Our target was a HEPN domain-containing protein from Candidatus Bathyarchaeota archaeon.

Target sequence: MDDGKVKKIVESLERASKHIIKASEKTVEDEDFHLSIWHGAAEAEYAAFLLSIYGQLHNFYPEIRHTSNKESSTDDYNGRLSEARSLLSKAIELLGSDSKSAYENVRSAIFILRNIENKFGKDRFIRFSAGKS

Starting binder sequence: SLSEDESDELVRRIIPFLTELKRQAVIENNTKIKKKIDKFLDEIPFSGSLGEVLALFKELMAEIGKDPKMKEIVKRLQ

The two are predicted to dock like this:
Amino acid sequence: MDDGKVKKIVESLERASKHIIKASEKTVEDEDFHLSIWHGAAEAEYAAFLLSIYGQLHNFYPEIRHTSNKESSTDDYNGRLSEARSLLSKAIELLGSDSKSAYENVRSAIFILRNIENKFGKDRFIRFSAGKS
Amino acid sequence: SLSEDESDELVRRIIPFLTELKRQAVIENNTKIKKKIDKFLDEIPFSGSLGEVLALFKELMAEIGKDPKMKEIVKRLQ
Repeated sequence: MDDGKVKKIVESLERASKHIIKASEKTVEDEDFHLSIWHGAAEAEYAAFLLSIYGQLHNFYPEIRHTSNKESSTDDYNGRLSEARSLLSKAIELLGSDSKSAYENVRSAIFILRNIENKFGKDRFIRFSAGKS
Repeated sequence: SLSEDESDELVRRIIPFLTELKRQAVIENNTKIKKKIDKFLDEIPFSGSLGEVLALFKELMAEIGKDPKMKEIVKRLQ
């Protein structure tokens, strides 16, 4: 990958990380928490797509490490958000040397963010539906 | 594989649109459509051509269009 493509991916991963930091400063009751998670996921999806195309990974099925959806025994979303940020930081480190591992880390972070939104999005919907007043 | 121009068009139009549509599906408690969007986003990096990506996108939008509420949301997002 040339430097322009690497920079584009790095910037997207950094934006995703900033959104995750913003989410970790909020509670699940805060609308800004959910928007930050969705923005972070969108930036990470964009970075993963660019990695796949520019890194020629379109035939690679990454091993995604993830906490099982709904298996989390706690509302420890800050621990999961911290893990997602660590994965994105490692992906930035790996871009120049190991595109496959970088891609795996980004996809794992996306999976964490998707699981958080699956859990908390349902909780918000249920509360709004049941408690409209 | 996708060209740079094809990738930019796809990213600029489809991915943000689907990410927002996924958010709306969660609000509507439509887990089926949310999962279909996630599957599409997971699979497009493995496509061999823009034509294949667009065919998959067309299939996805047809499935979403079967749900009257999601169809209305799609029209509002376009």

Every structure and every binding outcome that follows was predicted by computer, not measured.

## Variant 1: K22P+S47P

With K22P+S47P, predicted binding went down. Neither this variant nor the starting design settled convincingly on the target, so we had no contacts to compare. Binder K22 sat in helix 1 and S47 in helix 2, and proline, which cannot donate a backbone hydrogen bond, may have disturbed either helix. The start remained the best design so far.

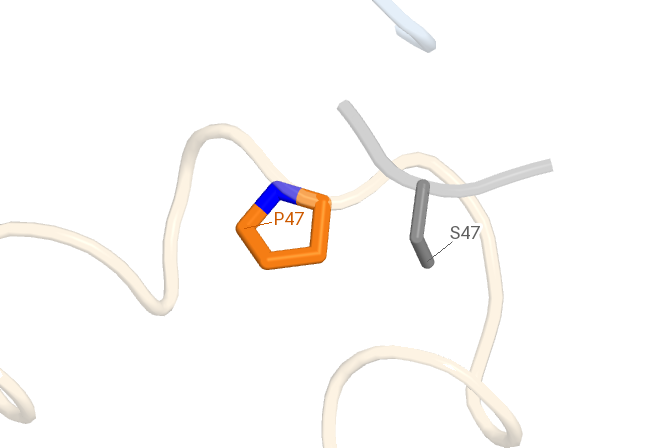
Binder change S47P, with the old side chain in gray and the new one in orange; target residues, blue in these close-ups, lay too far away to be drawn. Each close-up shows one of several predicted models, with close polar atoms joined by dashes; the text follows the consensus of the predictions, so the two can differ.

## Variant 2: E28Q+K34Q

E28Q+K34Q made predicted binding stronger, and both changes were kept. Now we had a pose to look at. Binder Q28, in helix 1, found no lasting partner, while Q34, in helix 2, grazed target N118. Each change traded a charge for a neutral amide, but with no reliable earlier pose and so little contact, the cause of the gain was unclear.

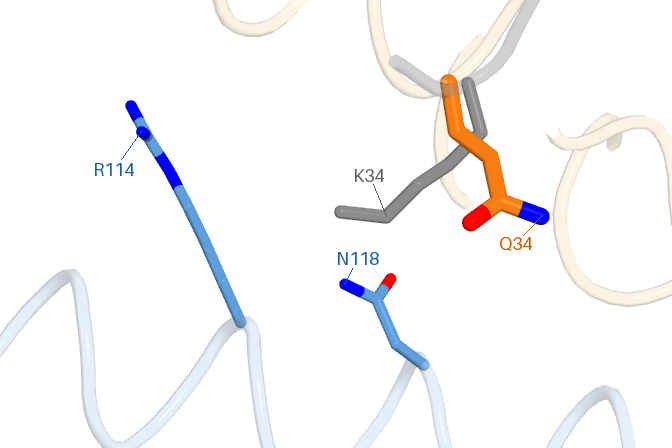
Binder change K34Q, with target R114 and N118.

## Variant 3: Q34R+K35E

Q34R+K35E behaved as a greatly improved binder in the prediction and became the best design so far. Where binder Q34 had only brushed target N118, the longer arginine lay against it. Next door in helix 2, position 35 stayed off the target with either charge, and binder F46 lost its contact with target N59. Better packing at N118 may have helped, but the two changes came together, so neither could take the credit.

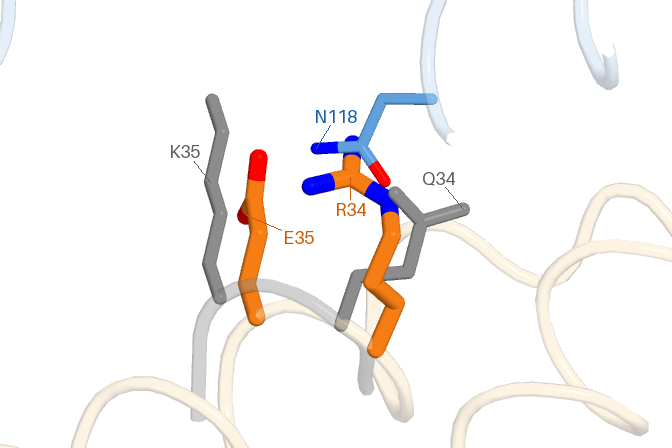
Binder changes Q34R+K35E, with target N118.

## Variant 4: S47A

After S47A, the binder was predicted to hold the target more loosely than the best design so far. Binder S47 had lightly touched target H58, and alanine gave up that touch. Alanine generally suits a helix, so the loss suggested that the serine hydroxyl was useful beside this target loop. Serine stayed.

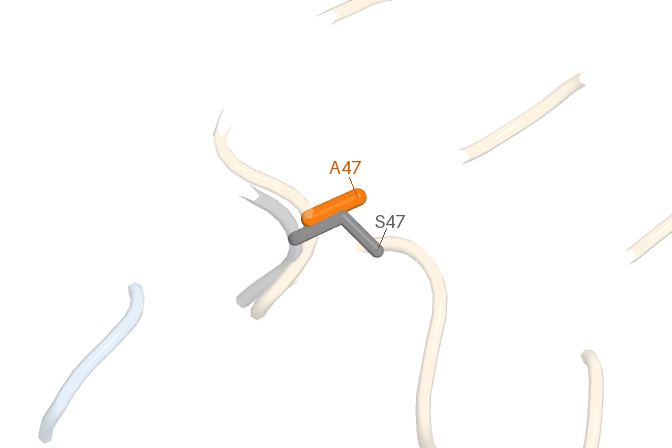
Binder change S47A, with no target residue near enough to be drawn.

## Variant 5: R23H+E43R

Benchmarked against the best design so far, R23H+E43R came out lower for predicted binding and was dropped. Binder R23, in helix 1, had rested on target L35 and W38. The shorter histidine kept W38 and hydrogen-bonded to target H34, but let go of L35, while binder V26 lost W38. Binder position 43, in helix 2, had no stable contact before or after its charge was reversed. Either change could have done the damage, and a new hydrogen bond did not make up for it.

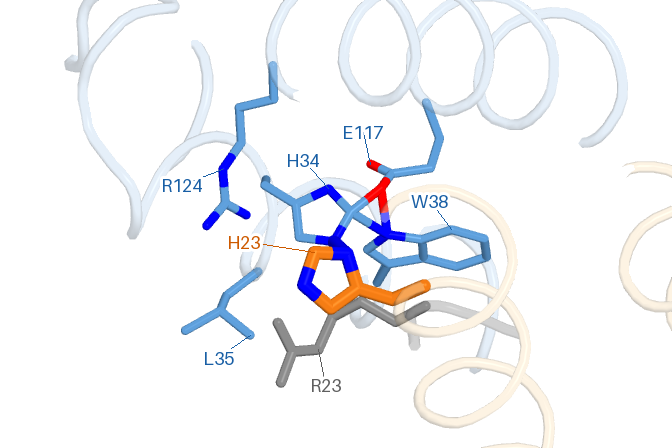
Binder change R23H, with target H34, L35, W38, E117 and R124.

## Variant 6: R23V+F46L

Checked in silico, R23V+F46L looked like a major downgrade and was discarded. Binder R23 had covered target L35 and W38, and binder F46, in helix 2, had nestled against target H58, Y61 and Y103. With valine and leucine there, the model could no longer place the binder reliably. Shrinking side chains at two separate patches plausibly removed too much packing, though we could not apportion the loss.

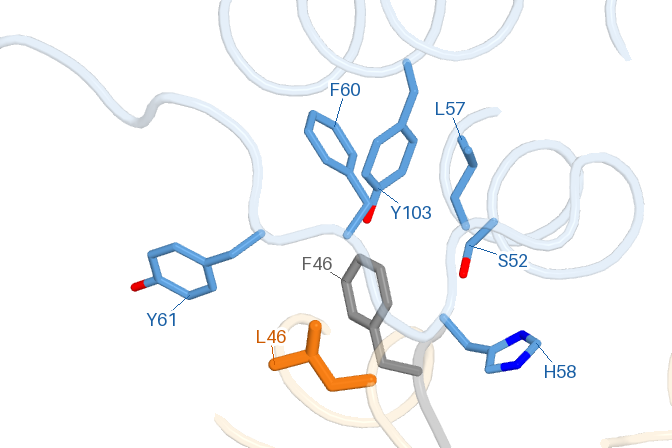
Binder change F46L, with target residues including H58, Y61 and Y103.

## Variant 7: E43Q

With E43Q, predicted binding fell sharply, and the pose became uncertain. Binder E43 had made no persistent contact, so the contacts did not explain this. Glutamine is nearly the same shape as glutamate, which pointed to the negative charge, perhaps acting at a distance or within the binder. That would also fit the earlier loss in the variant carrying E43R. Glutamate stayed.

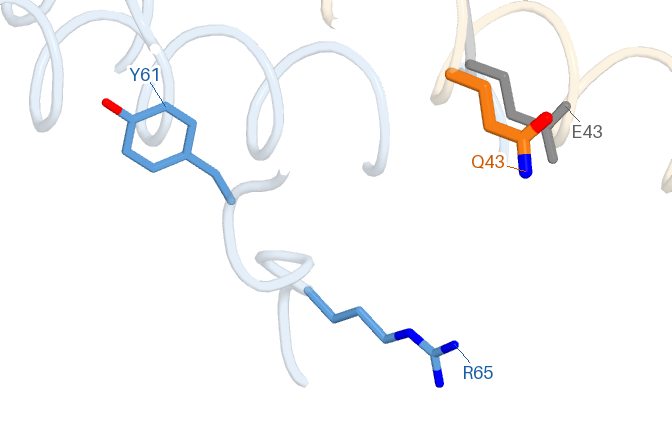
Binder change E43Q, with target Y61 and R65.

## Variant 8: S7Q

S7Q made predicted binding weaker, so it was not kept. At this position in binder helix 1, neither serine nor the larger glutamine engaged the target consistently. The contacts offered no explanation.

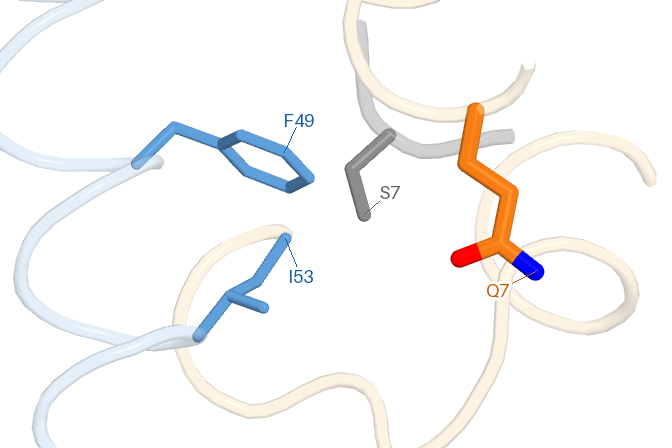
Binder change S7Q, with target F49 and I53.

## Variant 9: V26E+F46W

V26E+F46W behaved as a severely compromised binder in the prediction and was set aside. Binder V26, in helix 1, had leaned on target W38, and F46 on target H58, Y61 and Y103; afterward there was no dependable pose. Glutamate may have put a charge where nonpolar packing was needed, or tryptophan may have been too bulky. Both replacements of F46 had now fared badly, but each had come with a second change.

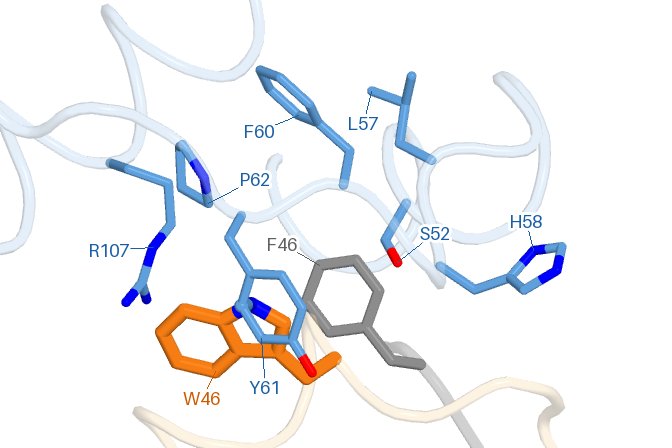
Binder change F46W, with target residues including H58, F60 and Y61.

## Variant 10: E4P+E43Q

After E4P+E43Q, the binder was expected to hold on far more loosely than the best design so far, and neither change was kept. Binder E4, early in helix 1, had lain against target Y54, and proline lost that contact. Position 43 again had no regular partner, and binder D42 stopped packing against target R107. Remember that E43Q alone had caused a large drop, so this variant told us little about the proline.

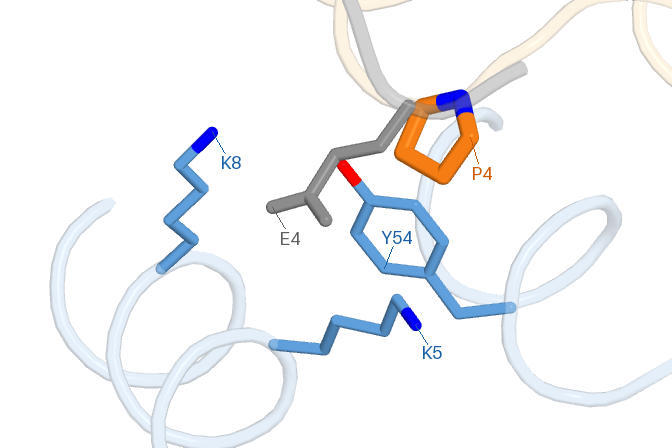
Binder change E4P, with target K5, K8 and Y54.

## Variant 11: P45N

Set against the best design so far, P45N placed higher for predicted binding and was carried forward. Binder P45, in helix 2, had rested against target S52 and hydrogen-bonded to it through the backbone. Asparagine instead bonded to the backbone of target F49. Its amide can donate a hydrogen bond, which proline cannot, and removing proline may also have eased the helix. The gain came even though binder D42 lost packing with target R107, and binder F46 with target H58.

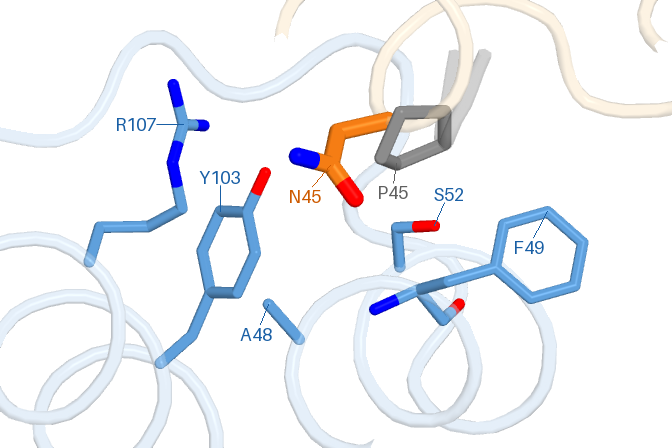
Binder change P45N, with target residues including F49 and S52.

## Variant 12: P16V+E72K

In silico, P16V+E72K looked like an upgrade, and it became the best design so far. Binder position 16, in helix 1, only skimmed target A42 as either residue, and position 72, in helix 4, stayed out of the interface. Elsewhere, binder E4 gained packing against target K5. Removing a proline may have steadied helix 1, but a contribution from E72K could not be excluded.

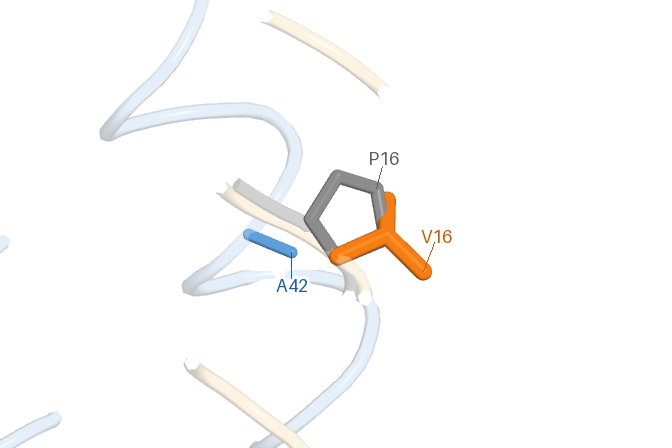
Binder change P16V, with target A42.

## Variant 13: N29V+R34M

With N29V+R34M, predicted binding stayed about level, so the changes were not adopted. Binder N29, in a loop, had sat against target F125, whereas valine just grazed F125 and G121. Methionine preserved the contact of binder R34 with target N118, suggesting that this contact needed no positive charge. Binder K22 traded its closeness to the like-charged target R114 for a salt bridge with E117, and binder V26 reached target F120, all without net benefit.

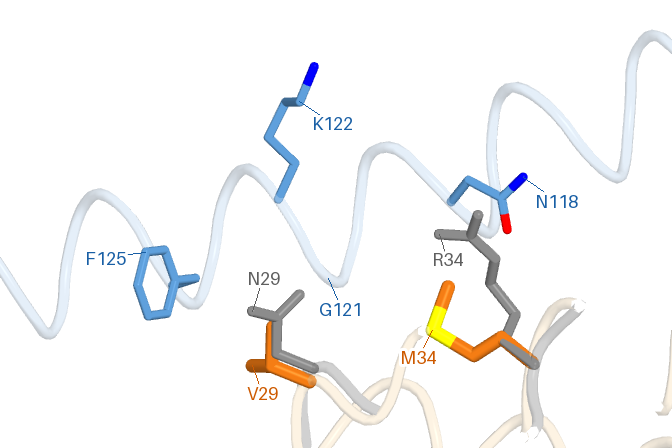
Binder changes N29V+R34M, with target N118, G121, K122 and F125.

## Variant 14: V11I

V11I made no real difference to predicted binding, and valine stayed. Both branched, nonpolar side chains lay against target F49 from binder helix 1, so the extra carbon apparently fitted without adding much. Binder E4 lost its packing against target K5 at no evident cost.

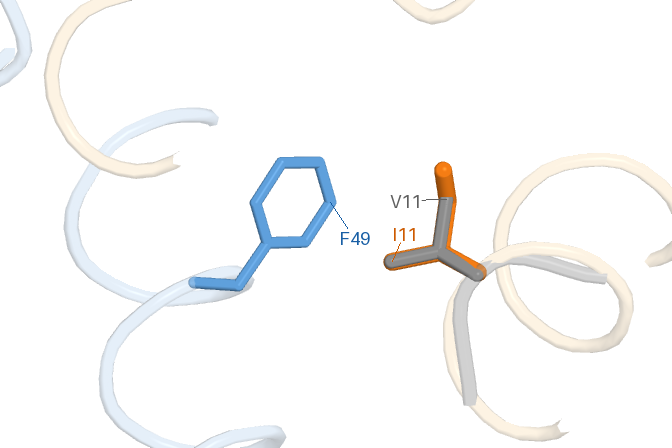
Binder change V11I, with target F49.

## Variant 15: E4D+R23E

E4D+R23E behaved in the model much like the best design so far, which stayed in place. The shorter binder D4 kept the salt bridge to target K5 but lost packing against K5 and Y54. Binder R23 had paired with target E31 and covered L35 and W38. Glutamate kept W38 and paired with target R124 instead, although it came near the like-charged E117. Binder K22 and V26 left target W38 as binder E20 arrived. With both charges on offer here, the target seemed able to accommodate either.

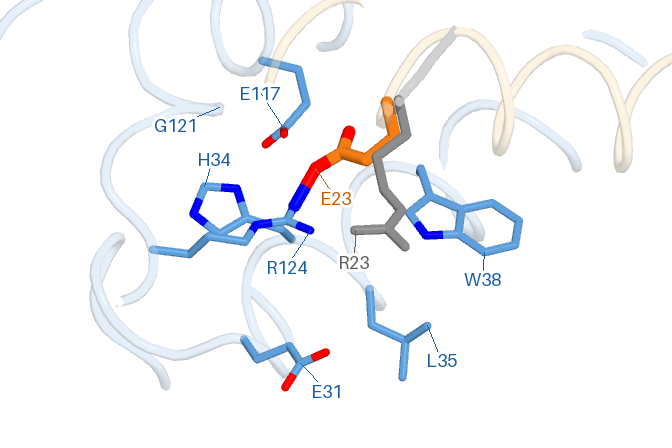
Binder change R23E, with target residues including E31, W38, E117 and R124.

## Variant 16: R12L+I44R

After R12L+I44R, the predicted grip was looser than that of the best design so far, and both changes were dropped. In helix 1, leucine kept the contact of binder R12 with target Y46 and avoided the like-charged R15, but sacrificed a salt bridge to target E43. In helix 2, binder I44 had pressed against target F49, while arginine merely brushed S52. Binder E4 also lost packing with target K5. Either the missing salt bridge or the lost nonpolar contact could have accounted for the decline.

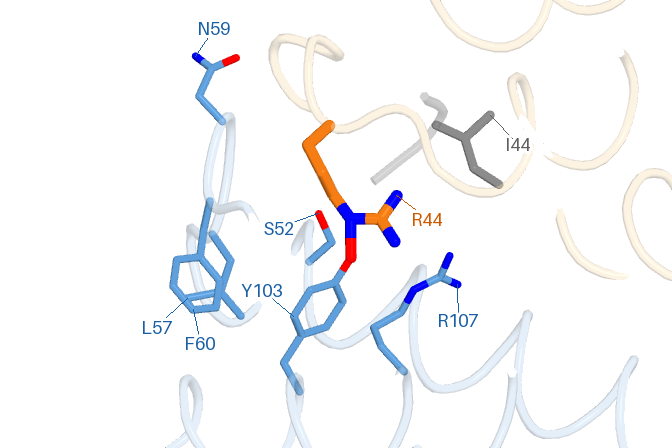
Binder change I44R, with the old binder laid onto the new pose and target residues including S52, Y103 and R107.

## Variant 17: K22R

Compared with the best design so far, K22R came out about even for predicted binding, and lysine stayed. Binder K22 had lain on target W38, close to the like-charged R114. Arginine left W38, settled against R114 despite their shared charge, and hydrogen-bonded to target N118. Binder T19 swapped packing for a hydrogen bond to target W38 and binder E20 gained contact there, while binder V26 lost W38 and R23 lost target L35. Gains and losses apparently cancelled.

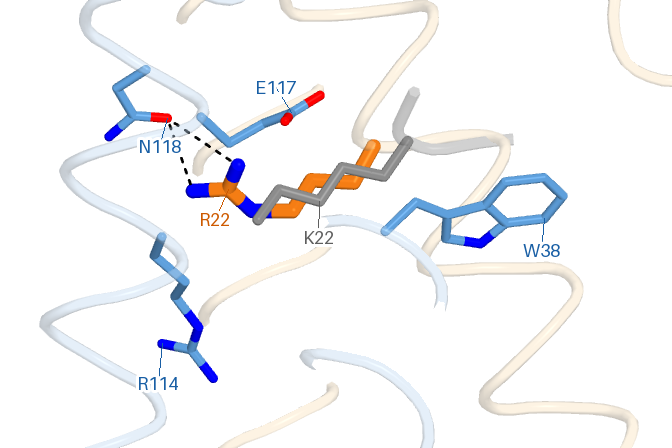
Binder change K22R, with target W38, R114, E117 and N118.

## Variant 18: D5Q+R34T

Checked computationally, D5Q+R34T looked like a wash and was not taken forward. In binder helix 1, the salt bridge from D5 to target K8 dwindled to a faint touch, and binder E4 lost packing with target K5. The short T34 no longer reached target N118, but binder K22 and D38 formed hydrogen bonds to it, perhaps compensating. So R34 was not indispensable in this setting.

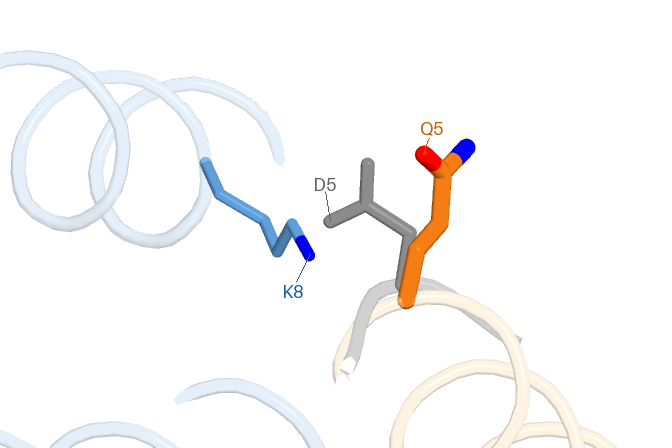
Binder change D5Q, with target K8.

## Variant 19: D5G+N29L

With D5G+N29L, predicted binding stayed put, and so did the best design so far. Glycine gave up the salt bridge from binder D5 to target K8, and binder E4 again lost packing with target K5. In the binder loop, L29 covered target G121 as well as F125. Either that added packing offset the losses, or neither position mattered much.

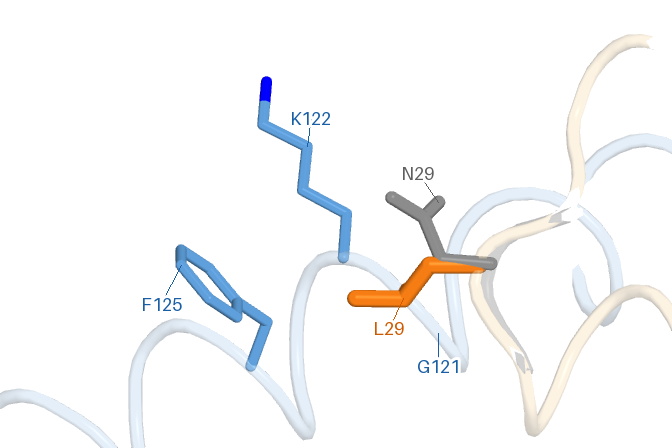
Binder change N29L, with target G121, K122 and F125.

## What the predictions favored

The best design overall was variant 12, which carried P16V+E28Q+K34R+K35E+P45N+E72K. It was predicted to bind far better than the start, with a confidently modelled interface.

Final binder sequence: SLSEDESDELVRRIIVFLTELKRQAVIQNNTKIREKIDKFLDEINFSGSLGEVLALFKELMAEIGKDPKMKKIVKRLQ

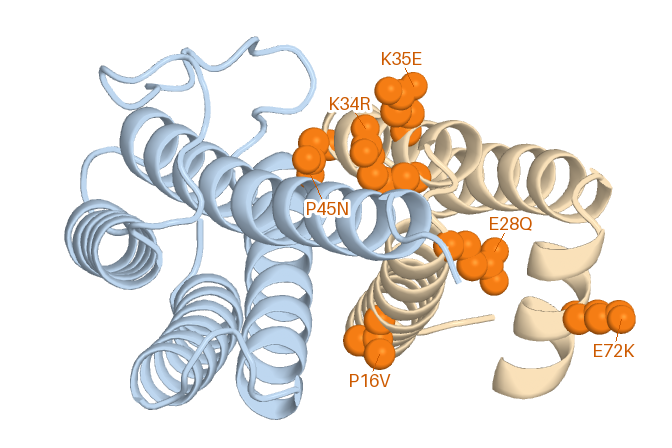
The final complex, with the target in pale blue, the binder in pale orange and the side chains that differ from the start as orange spheres.

So what did this target want? The predictions favored two binder helices laying nonpolar side chains against its aromatic surface. Binder V11, I44 and, from helix 3, V53 gathered on target F49. Binder I15 met target A42, E45 and Y46, and binder F46 met target Y61. Binder T19, K22, R23 and V26 surrounded target W38.

Around that packing, the models favored complementary polar groups. Acidic binder E4 and D8 faced target K5 and K8, and binder D38 and D42 faced target R114, with D42 also reaching R107. Binder R12 paired with target E43, and binder N45 bonded to the backbone of target F49. Several of these positions were never varied, so their roles rested on the structure alone. There was latitude at binder positions 5, 29 and 34, and a long side chain of either charge could serve at 23.

The predictions argued for keeping binder S7, S47 and especially the acidic E43, although they scarcely met the target. With less certainty, since most of these changes came in pairs, they argued against prolines within the two contacting helices, charges at binder positions 26 and 44, short side chains at 23, and replacing F46 with a smaller or larger residue.